# Nanobody mutations at the interface with cyanophage Pam3 gp18

## The target and its site

The target was a cyanophage baseplate protein from Caudoviricetes containing the Pam3 plug gp18 domain. The site combined a largely hydrophobic helical face with neighbouring strands, polar loops and the N-terminus. The binder was a 123-residue nanobody.

Target sequence: MQAINLNPVPNQSIAFNVDGAYWQVHLFQSLAFVCADVTRNGVALVTGVRCFVGQPLIPYSYLSEPNFGNFVFDNEVDWRNFGTSCNLFYLEKKETEQFELLRLNGGASTV

Starting nanobody: QVQLVETGGGLVQAGGSLRLSCAASGSTSSSSIVGWFRQAPGKEREFVATIFNGARYTYYADSVKGRFTISRDNGKNMVYLQMHSLKPEDTAIYYCAAFLFSRSYSDGNNFYWGQGTQVTVSS

Backbone model:
Amino acid sequence: MQAINLNPVPNQSIAFNVDGAYWQVHLFQSLAFVCADVTRNGVALVTGVRCFVGQPLIPYSYLSEPNFGNFVFDNEVDWRNFGTSCNLFYLEKKETEQFELLRLNGGASTV
Amino acid sequence: QVQLVETGGGLVQAGGSLRLSCAASGSTSSSSIVGWFRQAPGKEREFVATIFNGARYTYYADSVKGRFTISRDNGKNMVYLQMHSLKPEDTAIYYCAAFLFSRSYSDGNNFYWGQGTQVTVSS
């Protein structure tokens, strides 16, 4: 896994290479929520997804492409705490599968 | 290097209570998600409860909701499962499991199982 360097600001766009791909992530405050746009190798995967602790940003059932990883926040999502108590991690596919086993028991999202 | 050890299992009569403990040992450096699972003889392992970093994000299987409470003490690296109103159907081996968000434990694996503790509920 890799920690993604975030700034404690309400709107930011970051670009980086991880897991053999070029990623672009836009994090922005929209009313009560931090939202995300995620692009991989120039292909938008999600737009305006609400960010919650422990919920992967990219819904695999939506995309049908399980050959890459996902992004997960490790604590309550608040832009004021980015880079301190709230950190974004890229999990490789295997790590995402391990995480999902524990979060949902491969089952219901009760977020 | 990370090891999870469950304690507090045993024999209890129906309607009784038990408290399971999960102790994490080894180097820990950041946040984790910890859960309890159980496996009855001849059945698949099933989810019981999960707790995220901090006590406010907890999730329960419907079969235990209102009877079981998961909690954690990060100062002691301990996670607890308080079980009340136990039923014979709760008889199983109980496992704790953890996912760690730290690369400090990276032998390429961030997921750890405990060895389990037996809970037996007699009628």
């Amino acid at each position: 896994m890799q920690a993604i360097n975030l700034n404690p600001v309400p709107n930011q766009s970051i670009a980086f290479n991880v897991d053999g791909a070029y990623w672009q992530v836009h994090l922005f405050q929209s009313l009560a929520f931090v939202c995300a746009d995620v692009t991989r190798n120039g292909v938008a995967l999600v737009t305006g997804v609400r960010c919650f602790v422990g919920q992967p940003l990219i819904p695999y059932s939506y995309l049908s492409e399980p050959n890459f990883g996902n992004f997960v926040f490790d604590n309550e999502v608040d832009w004021r705490n980015f880079g301190t108590s709230c950190n974004l991690f890229y999990l490789e596919k295997k790590e995402t599968e391990q995480f999902e086993l524990l979060r949902l028991n491969g089952g219901a999202s009760t977020v | 290097q990370v090891q999870l050890v469950e304690t507090g299992g045993g024999l209890v009569q129906a309607g009784g209570s038990l408290r399971l403990s999960c102790a994490a040992s080894g180097s820990t450096s950041s946040s984790s998600i910890v859960g309890w699972f159980r496996q009855a003889p001849g059945k698949e392992r099933e989810f019981v409860a999960t707790i995220f970093n901090g006590a406010r994000y907890t999730y329960y299987a419907d079969s235990v909701k209102g009877r079981f409470t998961i909690s954690r003490d990060n100062g002691k690296n301990m996670v607890y499962l308080q079980m009340h109103s136990l039923k014979p159907e709760d008889t199983a081996i109980y496992y704790c499991a953890a996912f760690l968000f730290s690369r400090s434990y990276s032998d390429g694996n961030n997921f750890y199982w405990g060895q389990g503790t037996q809970v037996t509920v007699s009628s």

All structures and binding outcomes here were computed from models, and none was measured. Numbering is sequential along each chain rather than by an antibody scheme, and residues belong to the binder unless marked as the target's.

Initially, CDR3 laid Phe99, Phe101 and Phe111 across the target's helix and strands. Ile33 of CDR1 and framework Phe37 met target Leu102, while Arg56 of CDR2 formed a salt bridge with target Glu76. Each mutant was built on, and compared with, the running best.

## CDR2 and the CDR3 aromatics

Modelling Tyr59Asn suggested essentially unchanged binding. This CDR2 tyrosine had no steady contact, and the asparagine rested against target Gly106, apparently too peripheral a contact to matter. The starting design was retained.

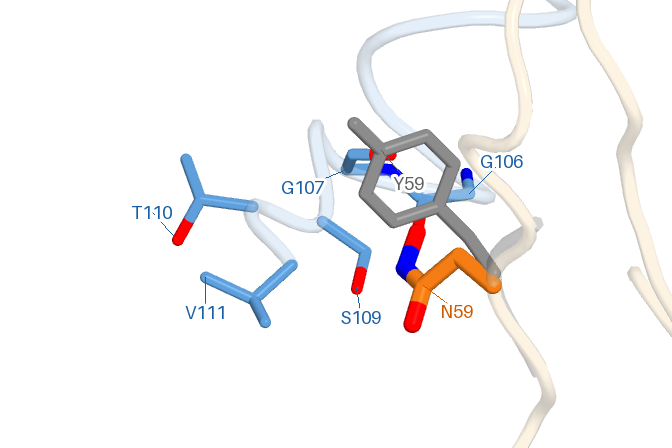
Tyr59Asn near target Gly106 and Gly107, with the old side chain gray, the new one orange and target residues blue. Throughout, dashed lines are the polar contacts of just the one model drawn; only those that persist from model to model count as bonds in the text.

With Asn53Arg, Ser102Met and Phe111Trp, the binder was predicted to bind far less strongly. Arg53 in CDR2 reached target Asn75, while Met102 in CDR3 only grazed the target. Trp111 kept the contacts with target Gln98 and Leu102, adding target Leu101 and a hydrogen bond to the Gln98 backbone. These gains did not explain the decline.

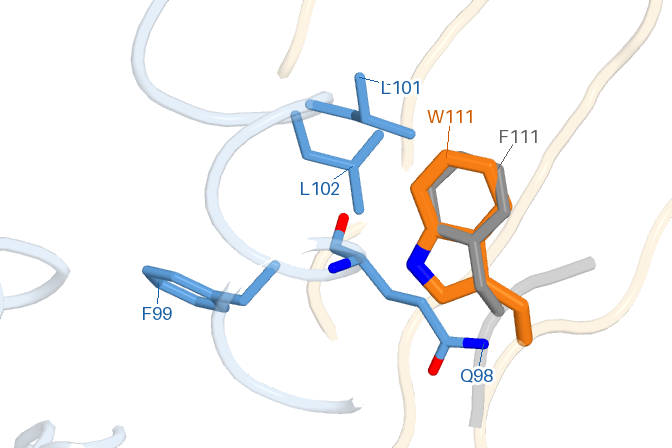
Phe111Trp beside target Gln98, Leu101 and Leu102.

Following Thr50Ile, Phe52Asn, Phe101Pro and Gly108Ala, predicted binding was greatly reduced, and the binder could not be placed reliably. Isoleucine lacks the hydroxyl with which Thr50 could bond to the backbone of target Leu102. Phe52 had covered target Val53, Gly54 and Phe99, and Phe101 had met target Val72, Asp74, Phe89 and Phe99. Losing both rings was plausibly costly, whereas Gly108 had held no steady contact.

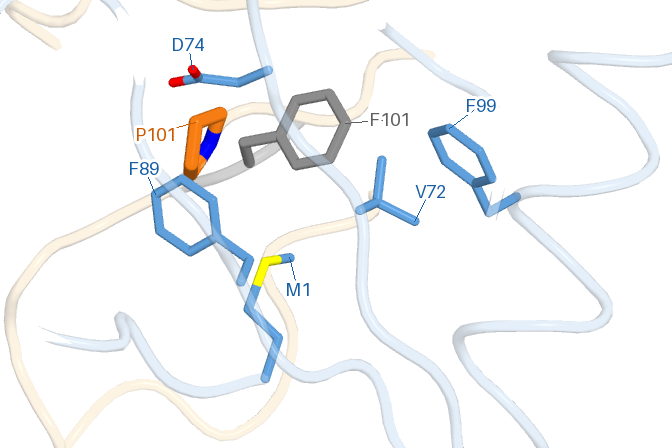
Phe101Pro with target Val72, Asp74, Phe89 and Phe99.

## The target's N-terminus and Asn75 loop

The Ser31Asn, Ser102Tyr and Asn110Pro mutant engaged the target more strongly in the model and became the running best. Asn31 in CDR1 preserved the hydrogen bond to target Asp74. Tyr102 lay against target Met1, which serine had only brushed. Pro110 gave up a hydrogen bond to target Glu95 but contacted both it and Met1. Better coverage of the methionine or a stiffer CDR3 may have helped, although no mutation was isolated.

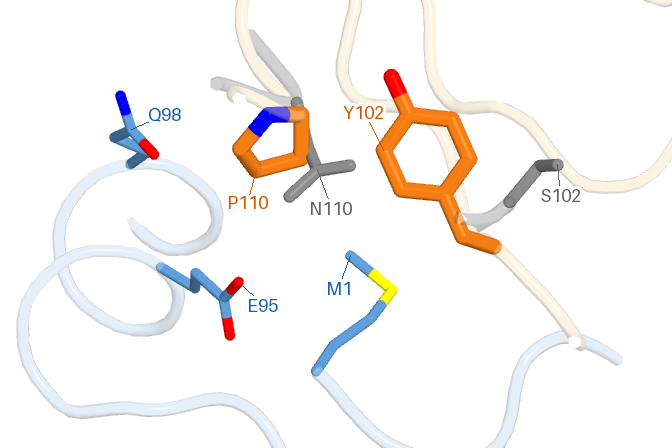
Asn110Pro and Ser102Tyr near target Met1, Glu95 and Gln98.

The Gly54Asn mutant was one to keep, with better predicted binding. Glycine had made no steady contact from this CDR2 position, whereas the amide hydrogen-bonded to target Asn75. That bond probably accounted for the gain, which came even though Phe52 lost contact with target Phe99.

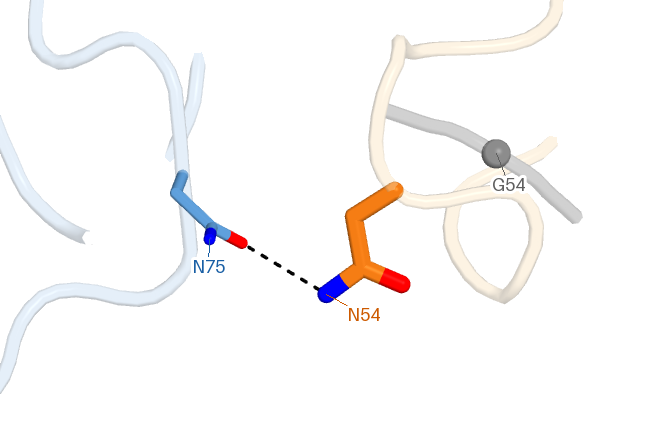
Gly54Asn beside target Asn75.

## The helical face

Modelling Val34Ala, Tyr105Trp and Phe111Tyr suggested poorer binding. Position 34 remained marginal, and Trp105 lost a faint contact with target Met1. Tyr111 no longer reached target Leu101. Elsewhere, Tyr102 left target Met1, and the hydrogen bonds from Asn54 and Tyr57 to target Asn75 and Glu76 disappeared, so the cost may have been spread across the interface.

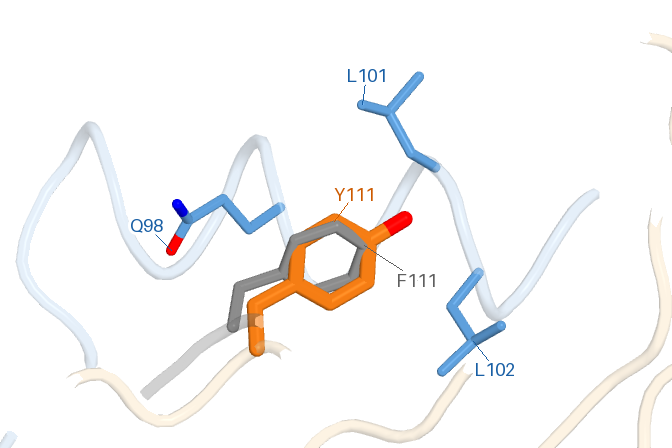
Phe111Tyr with target Gln98, Leu101 and Leu102.

With Gly35Val, Phe101Arg, Ser106Val and Phe111Glu, binding was expected to be far weaker, and no dependable complex emerged. Gly35 and Ser106 had been only fleetingly in contact. The likelier cause was the introduction of charges where Phe101 had met target Val72 and Phe89, and where Phe111 had covered target Leu101 and Leu102.

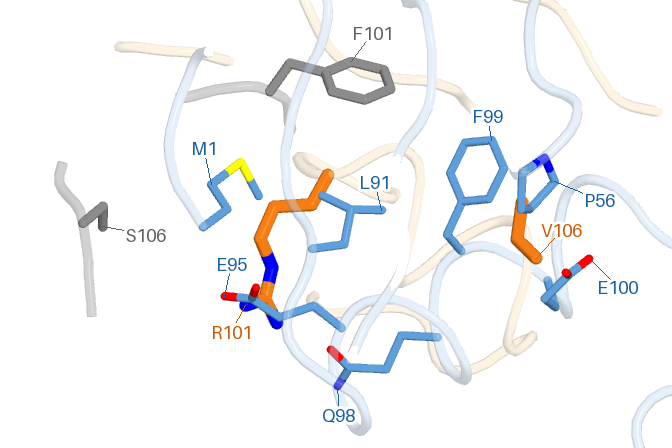
Phe101Arg and Ser106Val laid onto the earlier pose, with target Met1, Leu91, Glu95 and Phe99.

After Thr50Val, Tyr59Val, Phe99Arg and Phe101His, predicted binding fell sharply, again without a trustworthy placement. Phe99 had sat among target Met1, Leu91, Glu95, Gln98 and Phe99, a setting probably too hydrophobic for arginine despite the glutamate. Histidine made position 101 more polar, and Val50 could not bond through its side chain to the target backbone. Tyr59 had no steady contact to lose.

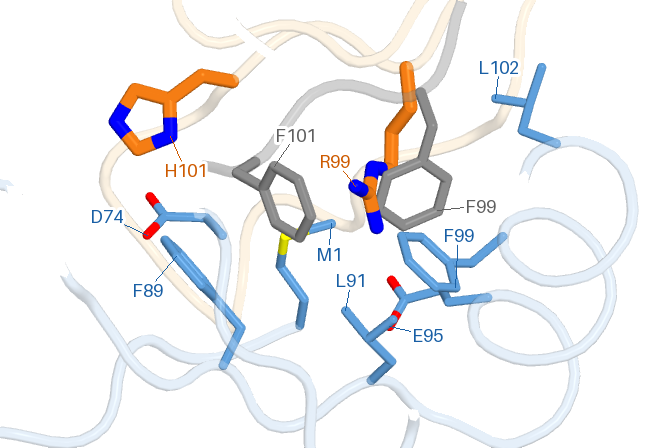
Phe99Arg and Phe101His laid onto the earlier pose, with target Met1, Phe89, Leu91 and Phe99.

## The Glu76 loop and the strand edge

The Tyr57Phe mutant was predicted to engage the target about as strongly as the running best and was not adopted. The ring still lay against target Val53 and Glu76, so the lost hydrogen bond to Glu76 appeared dispensable.

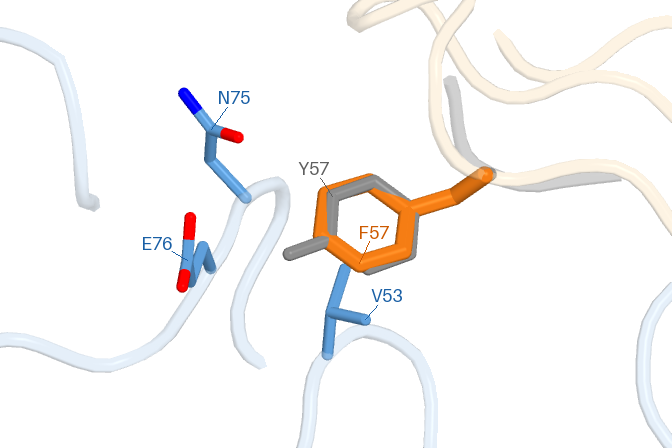
Tyr57Phe with target Val53, Asn75 and Glu76.

The Ile33Val, Leu100Ile, Arg103Lys and Ser106His mutant was carried forward, with better predicted binding. Val33 still met target Phe99 and Leu102, while CDR3 positions 100 and 106 made little or no contact. Lys103 retained the arginine's hydrogen bond to target Asn87 and contact with Phe89, and also reached target Ala3. Phe52 regained target Phe99, and Asn54 settled against target Asn75. A closer overall fit was plausible, but the credit could not be divided.

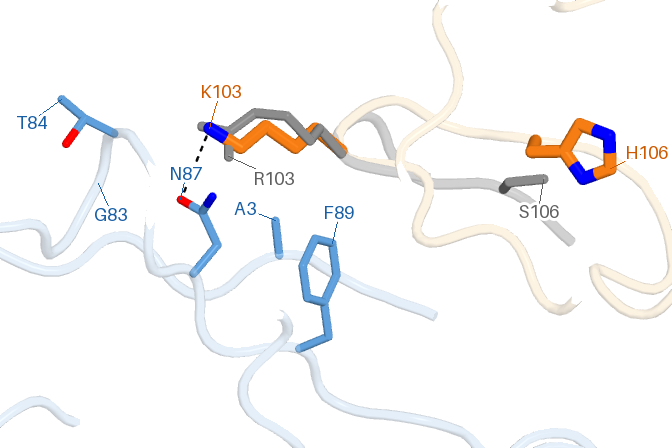
Arg103Lys and Ser106His near target Ala3, Asn87 and Phe89.

Modelling Tyr57Asn, Tyr102Asp and Phe111Tyr suggested much poorer binding. Asn57 scarcely reached target Val53 and Glu76, and Asp102 only skimmed target Met1. Tyr111 kept the phenylalanine's contacts, although nearby Asn109 lost its hydrogen bond to target Gln98. Replacing two rings with short polar groups was the most evident cost.

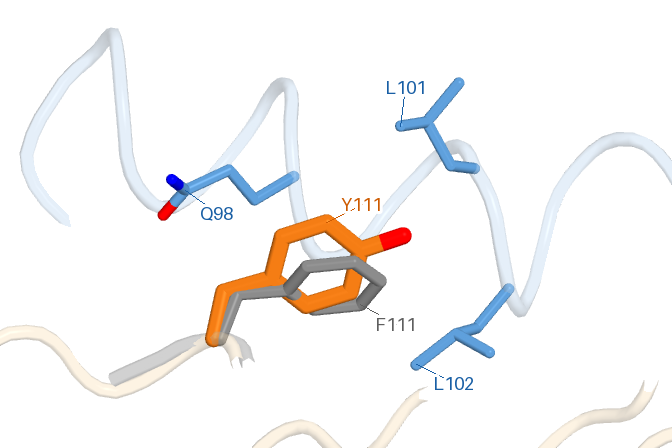
Phe111Tyr against target Gln98, Leu101 and Leu102.

With Tyr102Phe alone, the binder was predicted to bind less strongly. The ring no longer rested firmly on target Met1, Lys103 lost target Ala3, and Asn54 switched its hydrogen bond from target Asn75 to Glu76. The hydroxyl may have helped position the ring, though no hydrogen bond from it to the target was seen.

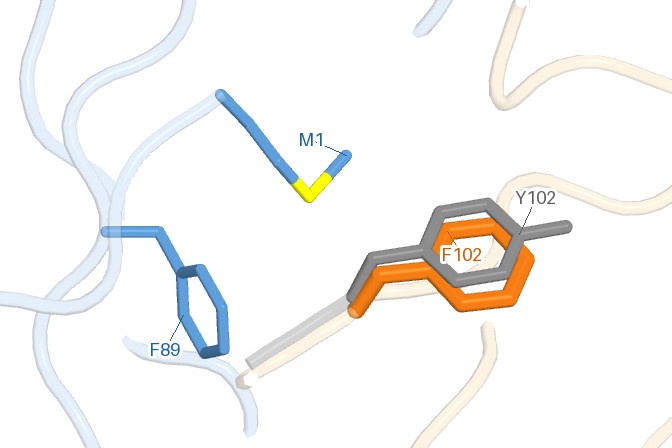
Tyr102Phe near target Met1 and Phe89.

## The Val53 patch and the helix

Following Phe52Leu, Phe99Met, Ile100Val and Tyr102Asn, predicted binding was reduced. Leu52 kept target Val53 and gained Leu104 but lost Gly54 and Phe99. Met99 preserved the ring's contacts, and Val100 stayed marginal. Asn102 loosened from target Met1, and Asn54 left target Asn75. The smaller side chains at 52 and 102 therefore seemed likelier causes than the methionine.

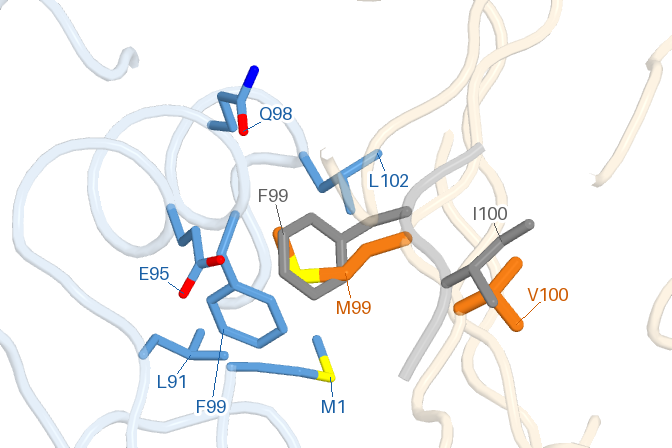
Phe99Met and Ile100Val with target Met1, Leu91, Glu95 and Phe99.

The Val33Ile, Phe52Gln, Arg56Ile and Pro110Leu mutant engaged the target less strongly in the model. Ile33 and Leu110 kept their predecessors' contacts. Gln52, like leucine, lost target Gly54 and Phe99, and Ile56 removed the salt bridge to target Glu76. Asn54 and Tyr57 also lost their hydrogen bonds, suggesting a loosened CDR2.

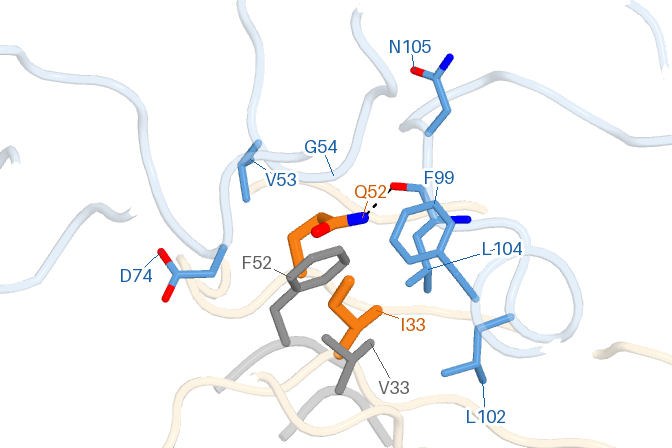
Phe52Gln and Val33Ile near target Val53, Gly54, Phe99 and Leu102.

The Gly35Arg, Ile100Val, Pro110Tyr and Phe111Gln mutant was dropped, with far worse predicted binding. The binder shifted, leaving positions 100, 110 and 111 without steady contact and separating Val33 and Thr50 from target Leu102. Arginine may have crowded the space that Gly35 left beside that leucine, while glutamine removed a hydrophobic partner for the helix.

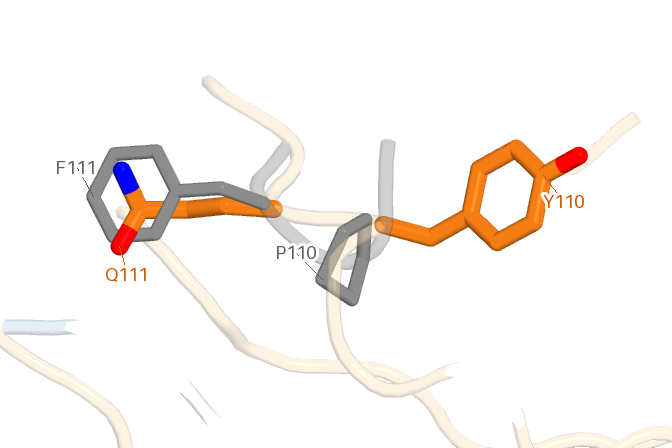
Pro110Tyr and Phe111Gln with the old binder laid onto the new pose, where no target residue is close enough to be drawn.

Modelling Phe52Tyr suggested about the same binding, and the running best stood. Tyrosine retained target Val53, Gly54 and Phe99, consistent with the ring supplying the useful contact and the hydroxyl adding little.

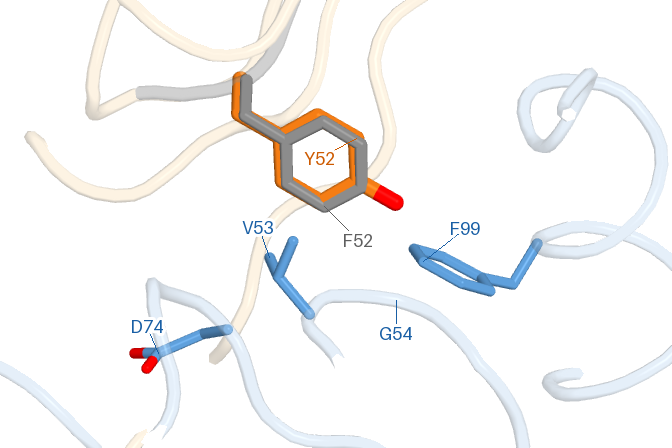
Phe52Tyr with target Val53, Gly54 and Phe99.

With Asn54Ser, Arg56Leu, Asn109Lys and Phe111Tyr, weaker binding was predicted. The first three mutations removed, respectively, the hydrogen bond to target Asn75, the salt bridge to Glu76 and the hydrogen bond to Gln98. Tyr111 also lost target Leu101 and Leu102. Any of these losses could have contributed.

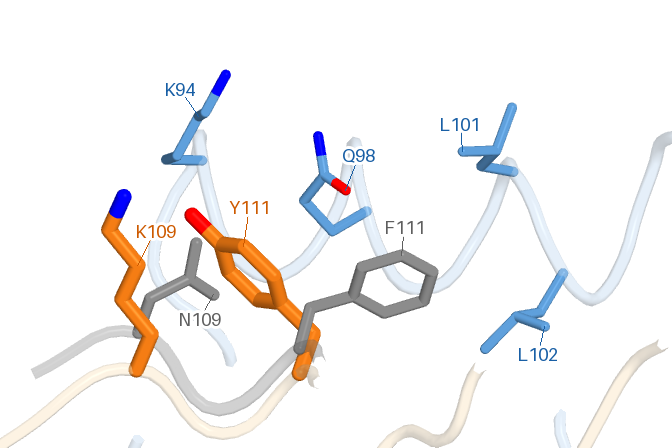
Phe111Tyr and Asn109Lys near target Lys94, Gln98, Leu101 and Leu102.

After Asn31Asp, Phe52Tyr, Tyr59Ser and Phe99Asn, predicted binding was greatly reduced, and the binder's placement was uncertain. Phe52Tyr had been neutral alone, and Tyr59 had only grazed target Val53. More probably, Asp31 was repelled by target Asp74, or Asn99 was too small and polar for the patch around target Met1 and Leu91.

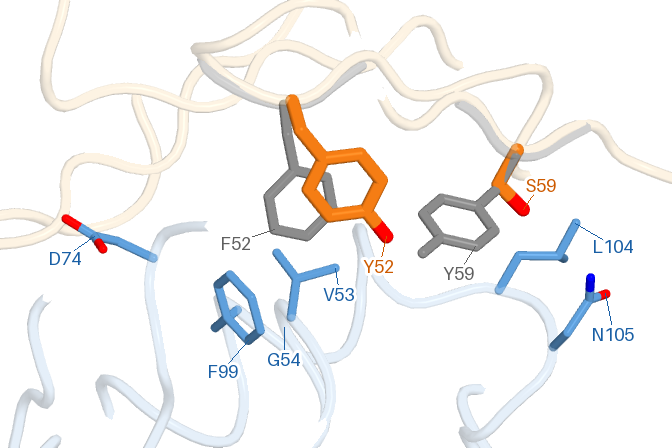
Phe52Tyr and Tyr59Ser laid onto the earlier pose, with target Val53, Gly54 and Phe99.

## The resulting complex

The best design carried Ser31Asn, Ile33Val, Gly54Asn, Leu100Ile, Ser102Tyr, Arg103Lys, Ser106His and Asn110Pro. It was predicted to bind far better than the starting nanobody, through a confidently modelled interface.

Final nanobody: QVQLVETGGGLVQAGGSLRLSCAASGSTSSNSVVGWFRQAPGKEREFVATIFNNARYTYYADSVKGRFTISRDNGKNMVYLQMHSLKPEDTAIYYCAAFIFYKSYHDGNPFYWGQGTQVTVSS

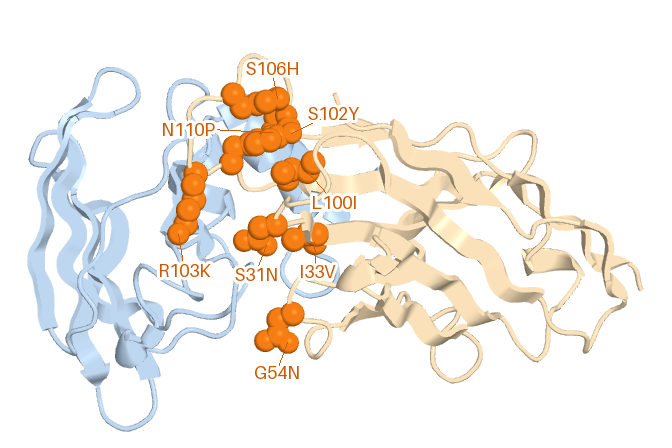
The whole final complex, with the target pale blue, the binder pale orange and side chains that differ from the start as orange spheres.

## What the target wants from a binder

The predictions favored a hydrophobic centre, with Phe99, Phe101 and Phe111 covering the target's strands and helix, and Val33 and Phe37 against target Leu102. They favored phenylalanine or tyrosine at 52 and 57 around target Val53, and tyrosine over phenylalanine at 102, joined by Pro110 at target Met1.

Around that centre, the preferred design supplied matched polar partners: Asn31 for target Asp74, Asn54 for Asn75, Arg56 for Glu76, Lys103 for Asn87, Asn109 for Gln98 and Thr50 for the Leu102 backbone. Only Asn54 among these was tested alone.

The predictions disfavored mutants with charged or strongly polar residues replacing the central rings, enlargement of Gly35, or loss of Arg56. Tyrosine and tryptophan at 111 also appeared only in poorer mutants. Because all these changes came in combinations, their individual costs remained uncertain.